# Side-chain substitutions in a nanobody against a Veillonella DUF4276 protein

The starting design was a 126-residue nanobody modelled against a largely helical surface of its target, a DUF4276 family protein from Veillonella.

Target sequence: MVPLLPPLKDNKKIYIICEGSEEYDYLNQLKLLNVWSDVYDITLRDAKGNGNLYPIYQNVYQKGNYDLVVIVCDTEKKPHEQFNDICCKVNSLHACELASQHVVMFTNPCTMQVILLHWDTSVRLQTPSKRRSATYIEKYTGIQDYSAKESQRTQLVSNITKESYRTMMNGAKQLGMDEALINSTNLHVFFAQLEQPDTNWIDEINKLIES

Starting nanobody sequence: EVQLVESGGGLVQPGGSLRLSCAASGRTLSKYTMAWYRQAPGKGRELVAGIYTKGHAYYADSVKGRFTISRDNAKNTLYLQMNSLRPEDTAVYYCVAAERTLGLLQLLASEGFDYWGQGTLVTVSS

All structures and effects described here were predicted by a structural model and, however plausible, were not verified by experiment. Residues are numbered sequentially along each chain, not by an antibody convention.

The nanobody's CDR3 loop laid Leu104 against target Glu204, Ile205 and Leu208, and set Leu105 among target Met105, Val189, Phe190, Gln193, Trp201 and Ile205. CDR2 lay alongside, with Tyr52 against target Leu98, His102 and Leu208. The framework also took part: Asp61 hydrogen-bonded to target Asn200, and Lys64 formed a salt bridge with target Glu204. Each substitution was made in the parent sequence, meaning the best design up to that point.

## R100E

Replacing Arg100 of CDR3 with glutamate was predicted to destabilize the complex. The arginine had rested against Asp178 in a target loop, whereas the glutamate could not be placed reliably. Repulsion between the carboxylates was a plausible cause, though the uncertain structure could not confirm it. The starting design remained the parent sequence.

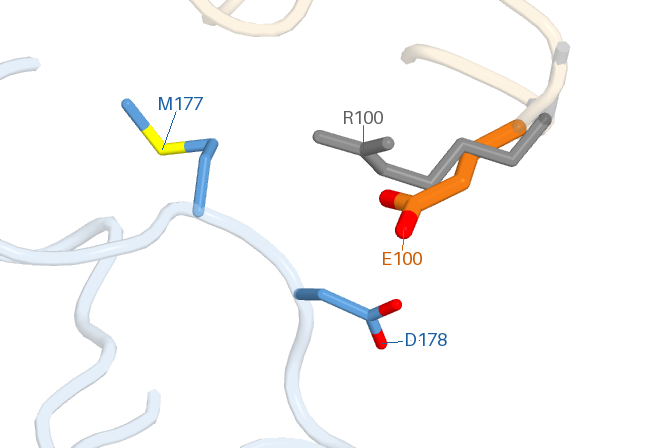
R100E laid onto the earlier design's pose, with the old side chain in gray, the new one in orange, and target Met177 and Asp178 in blue. Throughout, dashed lines are the polar contacts of just the one model drawn; some don't hold up in repeat predictions, and the text doesn't count them.

## L104F

Phenylalanine in place of CDR3 Leu104 left predicted affinity about the same. It kept the backbone hydrogen bond to target His102 and the packing against Glu204, Ile205 and Leu208, and also reached target Trp201. Elsewhere, binder Glu111 lost contact with target Val189. The site apparently had room for a ring without rewarding it, and leucine was retained.

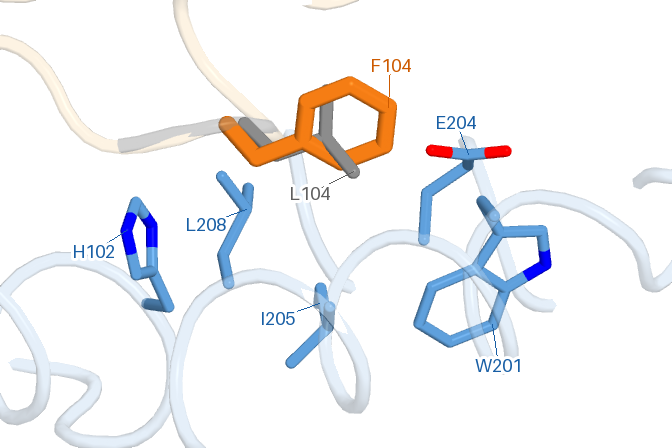
L104F beside target His102, Trp201, Glu204, Ile205 and Leu208.

## R100S

The design with serine at binder position 100 was a better predicted binder. Where arginine had packed against target Asp178, the short serine only grazed it, so no new contact explained the gain. A small polar residue may simply have been easier to accommodate than the bulky guanidinium group. R100S was carried forward.

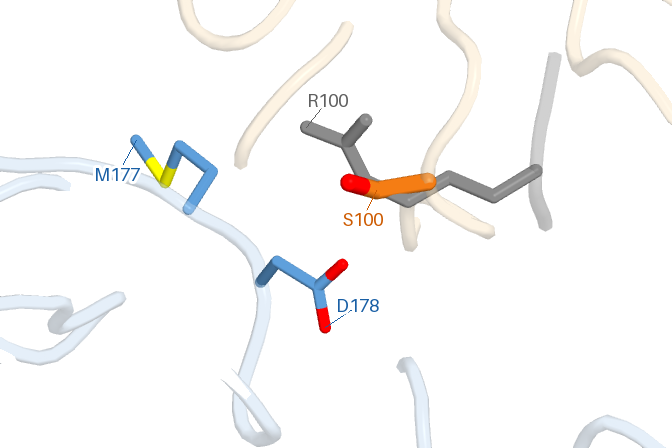
R100S near target Met177 and Asp178.

## L104I

Predicted affinity was far lower when binder Leu104 became isoleucine. The new residue kept the backbone hydrogen bond and packed against target His102 and Ile205, but no longer met Glu204 or Leu208. The neighbouring binder Leu105 also lost its contact with target Ile205. Isoleucine is as hydrophobic as leucine but branches closer to the backbone, which suggested a poor fit of shape against the helix. The substitution was discarded.

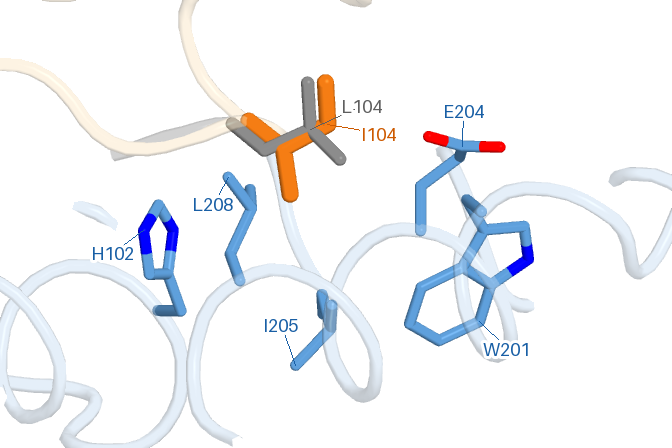
L104I with target His102, Trp201, Glu204, Ile205 and Leu208.

## G112D

With aspartate replacing Gly112 in CDR3, the nanobody was predicted to bind much worse. Glycine had made only glancing contact with target Met177, and the model gave no dependable placement for the aspartate. The loop may have needed the compactness or backbone freedom of glycine, which stayed in the parent sequence.

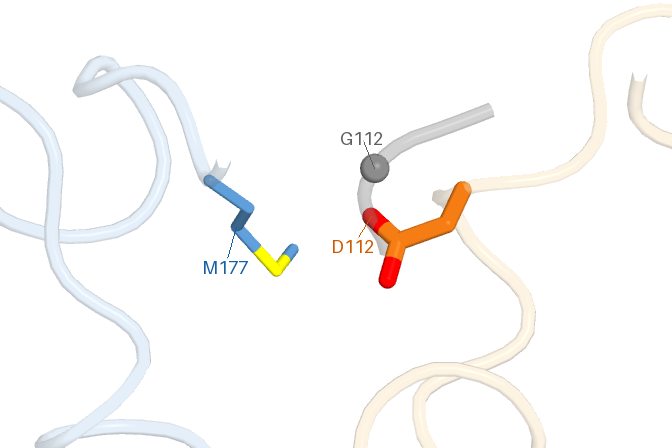
G112D near target Met177.

## K54D

Changing Lys54 of CDR2 to aspartate was predicted to stabilize the complex. Lysine had formed a salt bridge with target Glu97. Aspartate still packed against that residue, now bringing like charges together, and added contact with target Leu98. Charge alone would have suggested the opposite outcome, so the fit of the shorter side chain against this loop may have mattered more than the ion pair. K54D joined R100S in the parent sequence.

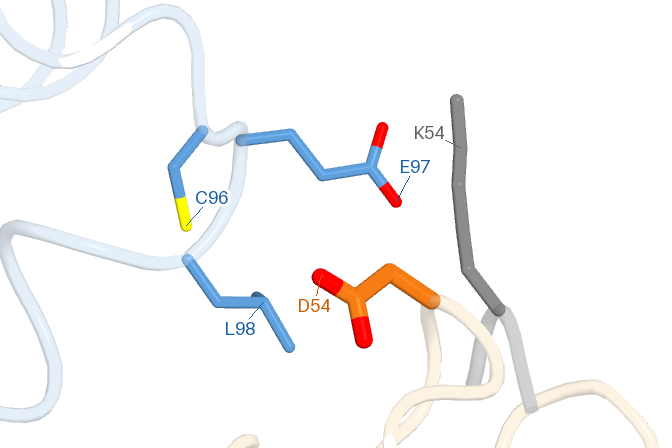
K54D beside target Cys96, Glu97 and Leu98.

## L104H

Histidine at binder position 104 had an essentially neutral predicted effect. Like phenylalanine, it preserved leucine's contacts and added target Trp201. Binder Gln106 gained a hydrogen bond to the backbone of target Met177 and contact with Asn186, while binder Asp54 and Asp61 eased away from target Glu97 and Glu204, respectively. The tolerance of a more polar ring suggested that reach and shape counted for more here than hydrophobicity alone. The parent sequence was unchanged.

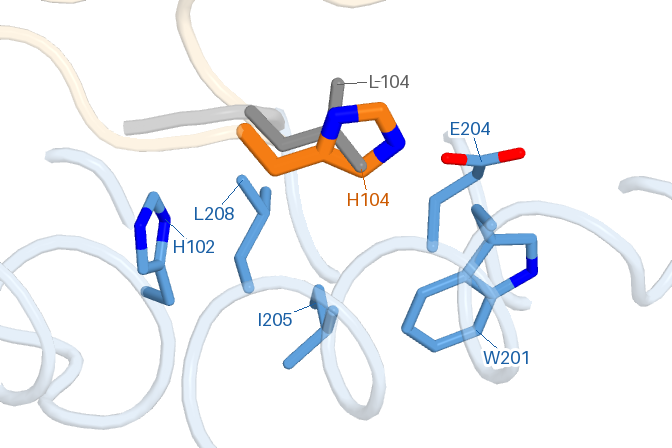
L104H among target His102, Trp201, Glu204, Ile205 and Leu208.

## L102G

Substituting glycine for CDR3 Leu102 gave a poorer predicted binder. Leucine had only brushed target Gln101 and Met177, and glycine made a backbone hydrogen bond to Gln101. Binder Leu104 and Ala109 gained contact with target Trp201 and Met177, respectively, while binder Asp54 parted from target Glu97. These changes did not readily explain the loss; glycine may have made the loop more flexible and costlier to order. Leucine was kept.

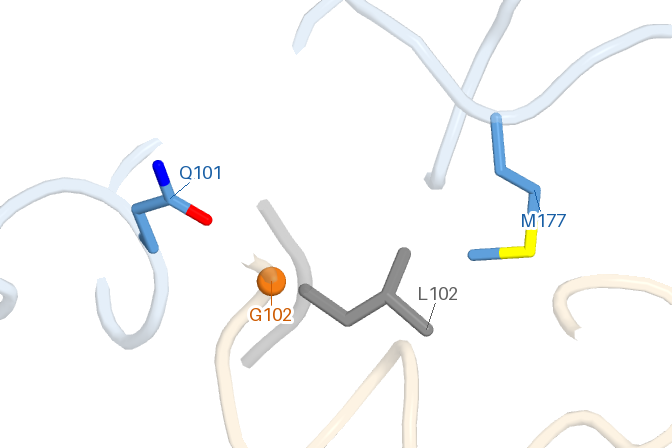
L102G with target Gln101 and Met177.

## H56K

Predicted affinity was higher with lysine in place of CDR2 His56. Histidine had packed against target Leu208. Lysine kept that contact and added hydrogen bonds to the backbone of target Leu208 and Glu210, while binder Glu111 gained packing against target His188. Carbonyl groups at the end of a helix often lack partners, and a long side chain with a charged donor at its tip probably suited them. H56K entered the parent sequence.

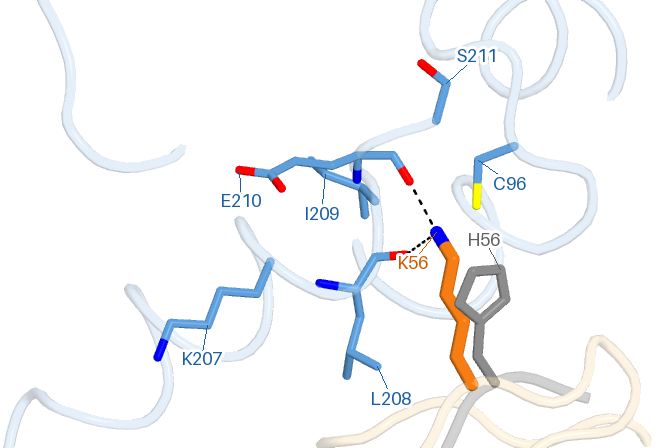
H56K near target Cys96 and the stretch from Lys207 to Ser211.

## T101S

Shortening CDR3 Thr101 to serine made no appreciable difference to predicted binding. Both residues lay against target Gln101, which suggested that threonine's methyl group contributed little. The substitution was not carried forward.

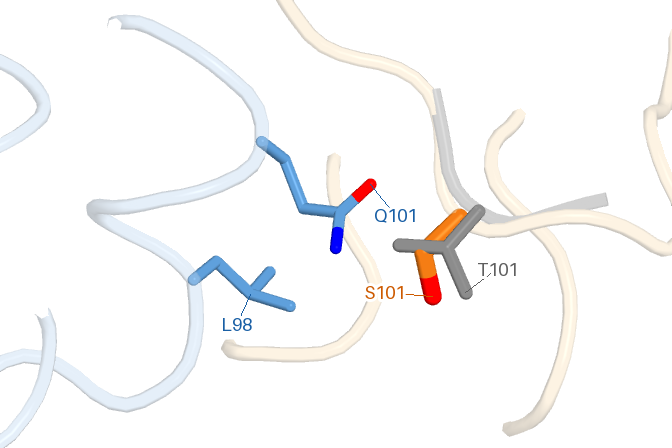
T101S beside target Leu98 and Gln101.

## G112Q

The predicted effect of glutamine at binder position 112 was strongly negative. It packed against target Met177, which glycine had hardly reached, and other binder residues gained contacts with target Asn186 and Asn200. However, the adjacent binder Glu111 lost both its hydrogen bond and its packing with target His188. Since an acidic and a neutral replacement had both fared badly, the likelier problem was that a side chain here disturbed the loop's conformation. Gly112 was retained.

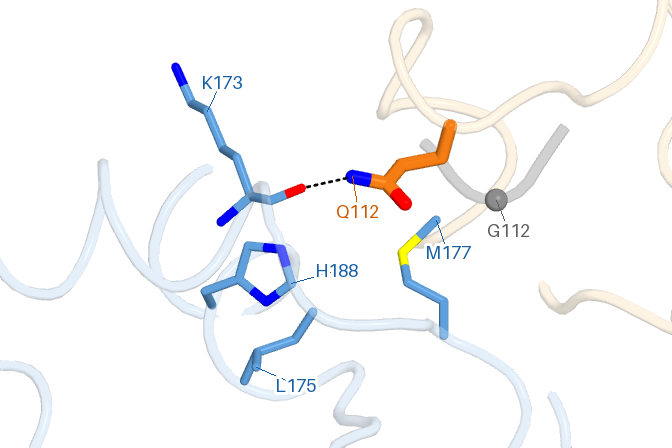
G112Q with target Lys173, Leu175, Met177 and His188.

## S100K

The design with lysine replacing binder Ser100 was predicted to bind about as well as the parent sequence. Serine by now rested against target Asp178, and lysine added salt bridges with both Asp178 and Glu179. Surface ion pairs often barely repay the cost of shedding water and immobilizing a long side chain, which may have been the case here. Serine stayed.

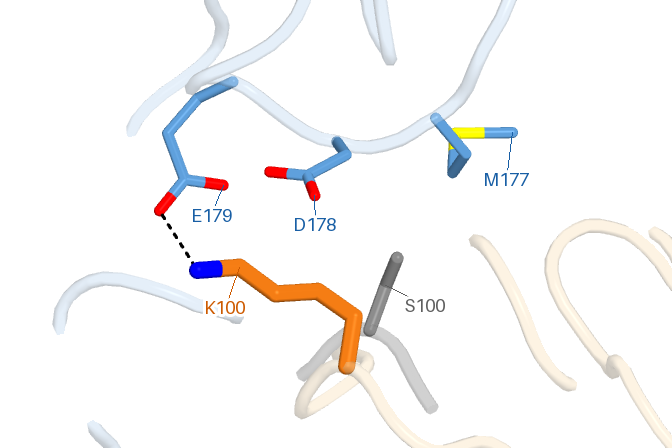
S100K near target Met177, Asp178 and Glu179.

## Y52F

Converting CDR2 Tyr52 to phenylalanine produced a better predicted binder. Both rings packed against target His102 and Leu208, so the contacts did not account for the difference. One possibility was that the tyrosine hydroxyl had been partly buried without a hydrogen-bonding partner, a cost that phenylalanine avoided. Y52F was added to the parent sequence.

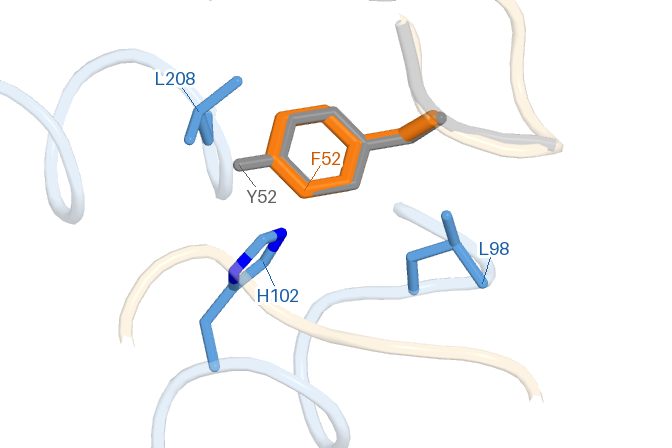
Y52F with target Leu98, His102 and Leu208.

## L104S

Serine in place of binder Leu104 was predicted to destabilize the complex severely. It touched only target His102, having lost the backbone hydrogen bond to that residue and the packing against Glu204, Ile205 and Leu208. The nanobody shifted on the target, and its Leu105 lost contact with target Gln193. As with isoleucine, failure to reach along the helix seemed to undermine the interface, and the design was set aside.

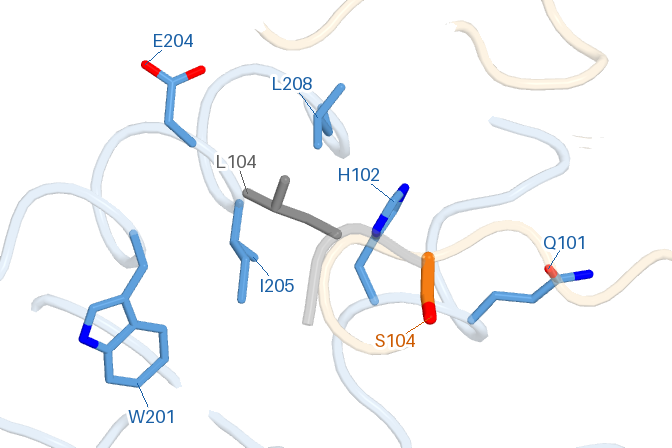
L104S with target Gln101, His102, Trp201, Glu204, Ile205 and Leu208.

## E111S

Predicted affinity hardly changed when CDR3 Glu111 became serine. Glutamate had packed against target Lys173, His188 and Val189 and hydrogen-bonded to His188, whereas serine met only target Met177. The glutamate's contacts thus appeared dispensable, which also argued against their loss being the main fault of G112Q. The parent sequence kept Glu111.

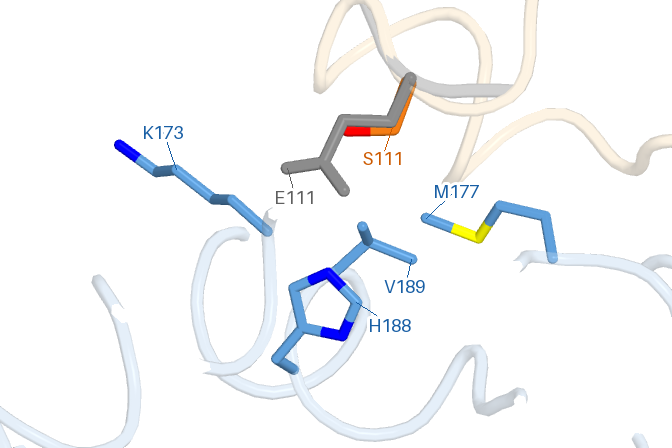
E111S near target Lys173, Met177, His188 and Val189.

## T53L

Leucine in place of CDR2 Thr53 was predicted neither to stabilize nor to destabilize the complex noticeably. Each residue merely skimmed target Leu98, so the larger nonpolar side chain found no new packing. Threonine was retained.

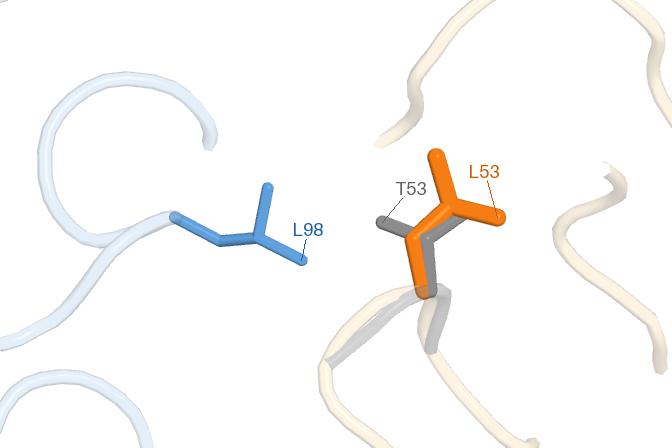
T53L beside target Leu98.

## The design combining Y52F, K54D, H56K and R100S

The best design carried Y52F, K54D and H56K in CDR2 and R100S in CDR3. It was predicted to bind far better than the starting design, and its interface was modelled with confidence.

Final nanobody sequence: EVQLVESGGGLVQPGGSLRLSCAASGRTLSKYTMAWYRQAPGKGRELVAGIFTDGKAYYADSVKGRFTISRDNAKNTLYLQMNSLRPEDTAVYYCVAAESTLGLLQLLASEGFDYWGQGTLVTVSS

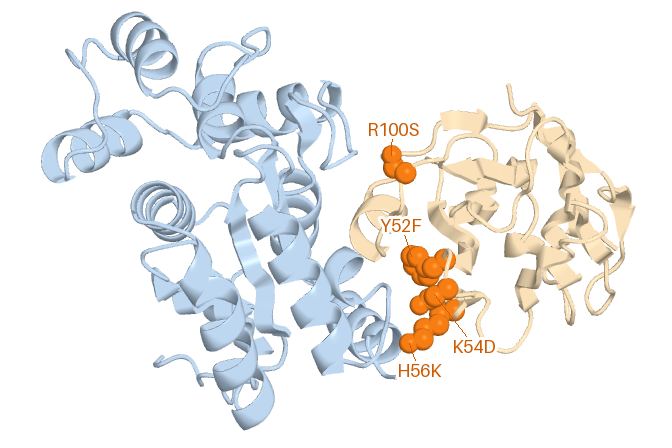
The whole final complex, with the target in pale blue, the binder in pale orange and the side chains that differ from the start as orange spheres.

## What the predictions favored

The core of the modelled interface was binder Leu104 and Leu105, set against the target's helices. Position 104 needed a side chain that spanned target Glu204, Ile205 and Leu208, and leucine, phenylalanine and histidine served about equally. Leu105 occupied a largely hydrophobic site but was never varied, nor were framework Asp61 and Lys64, so their importance could only be inferred from contacts.

In CDR2, the predictions favored phenylalanine over tyrosine at 52, aspartate over lysine at 54 despite the nearby target Glu97, and a lysine at 56 that could donate hydrogen bonds to the backbone at the end of the target helix. At binder position 100, serine was sufficient and lysine did as well, while the substitutions tried at 53, 101 and 111 mattered little.

The changes to avoid in the binder were a small or β-branched residue at 104, replacement of Gly112, glycine at 102, and glutamate at 100 beside the target's acidic loop. Salt bridges were a poor guide to predicted affinity on this surface, where the models favored keeping the shape and packing of CDR3 while refining the contacts around it.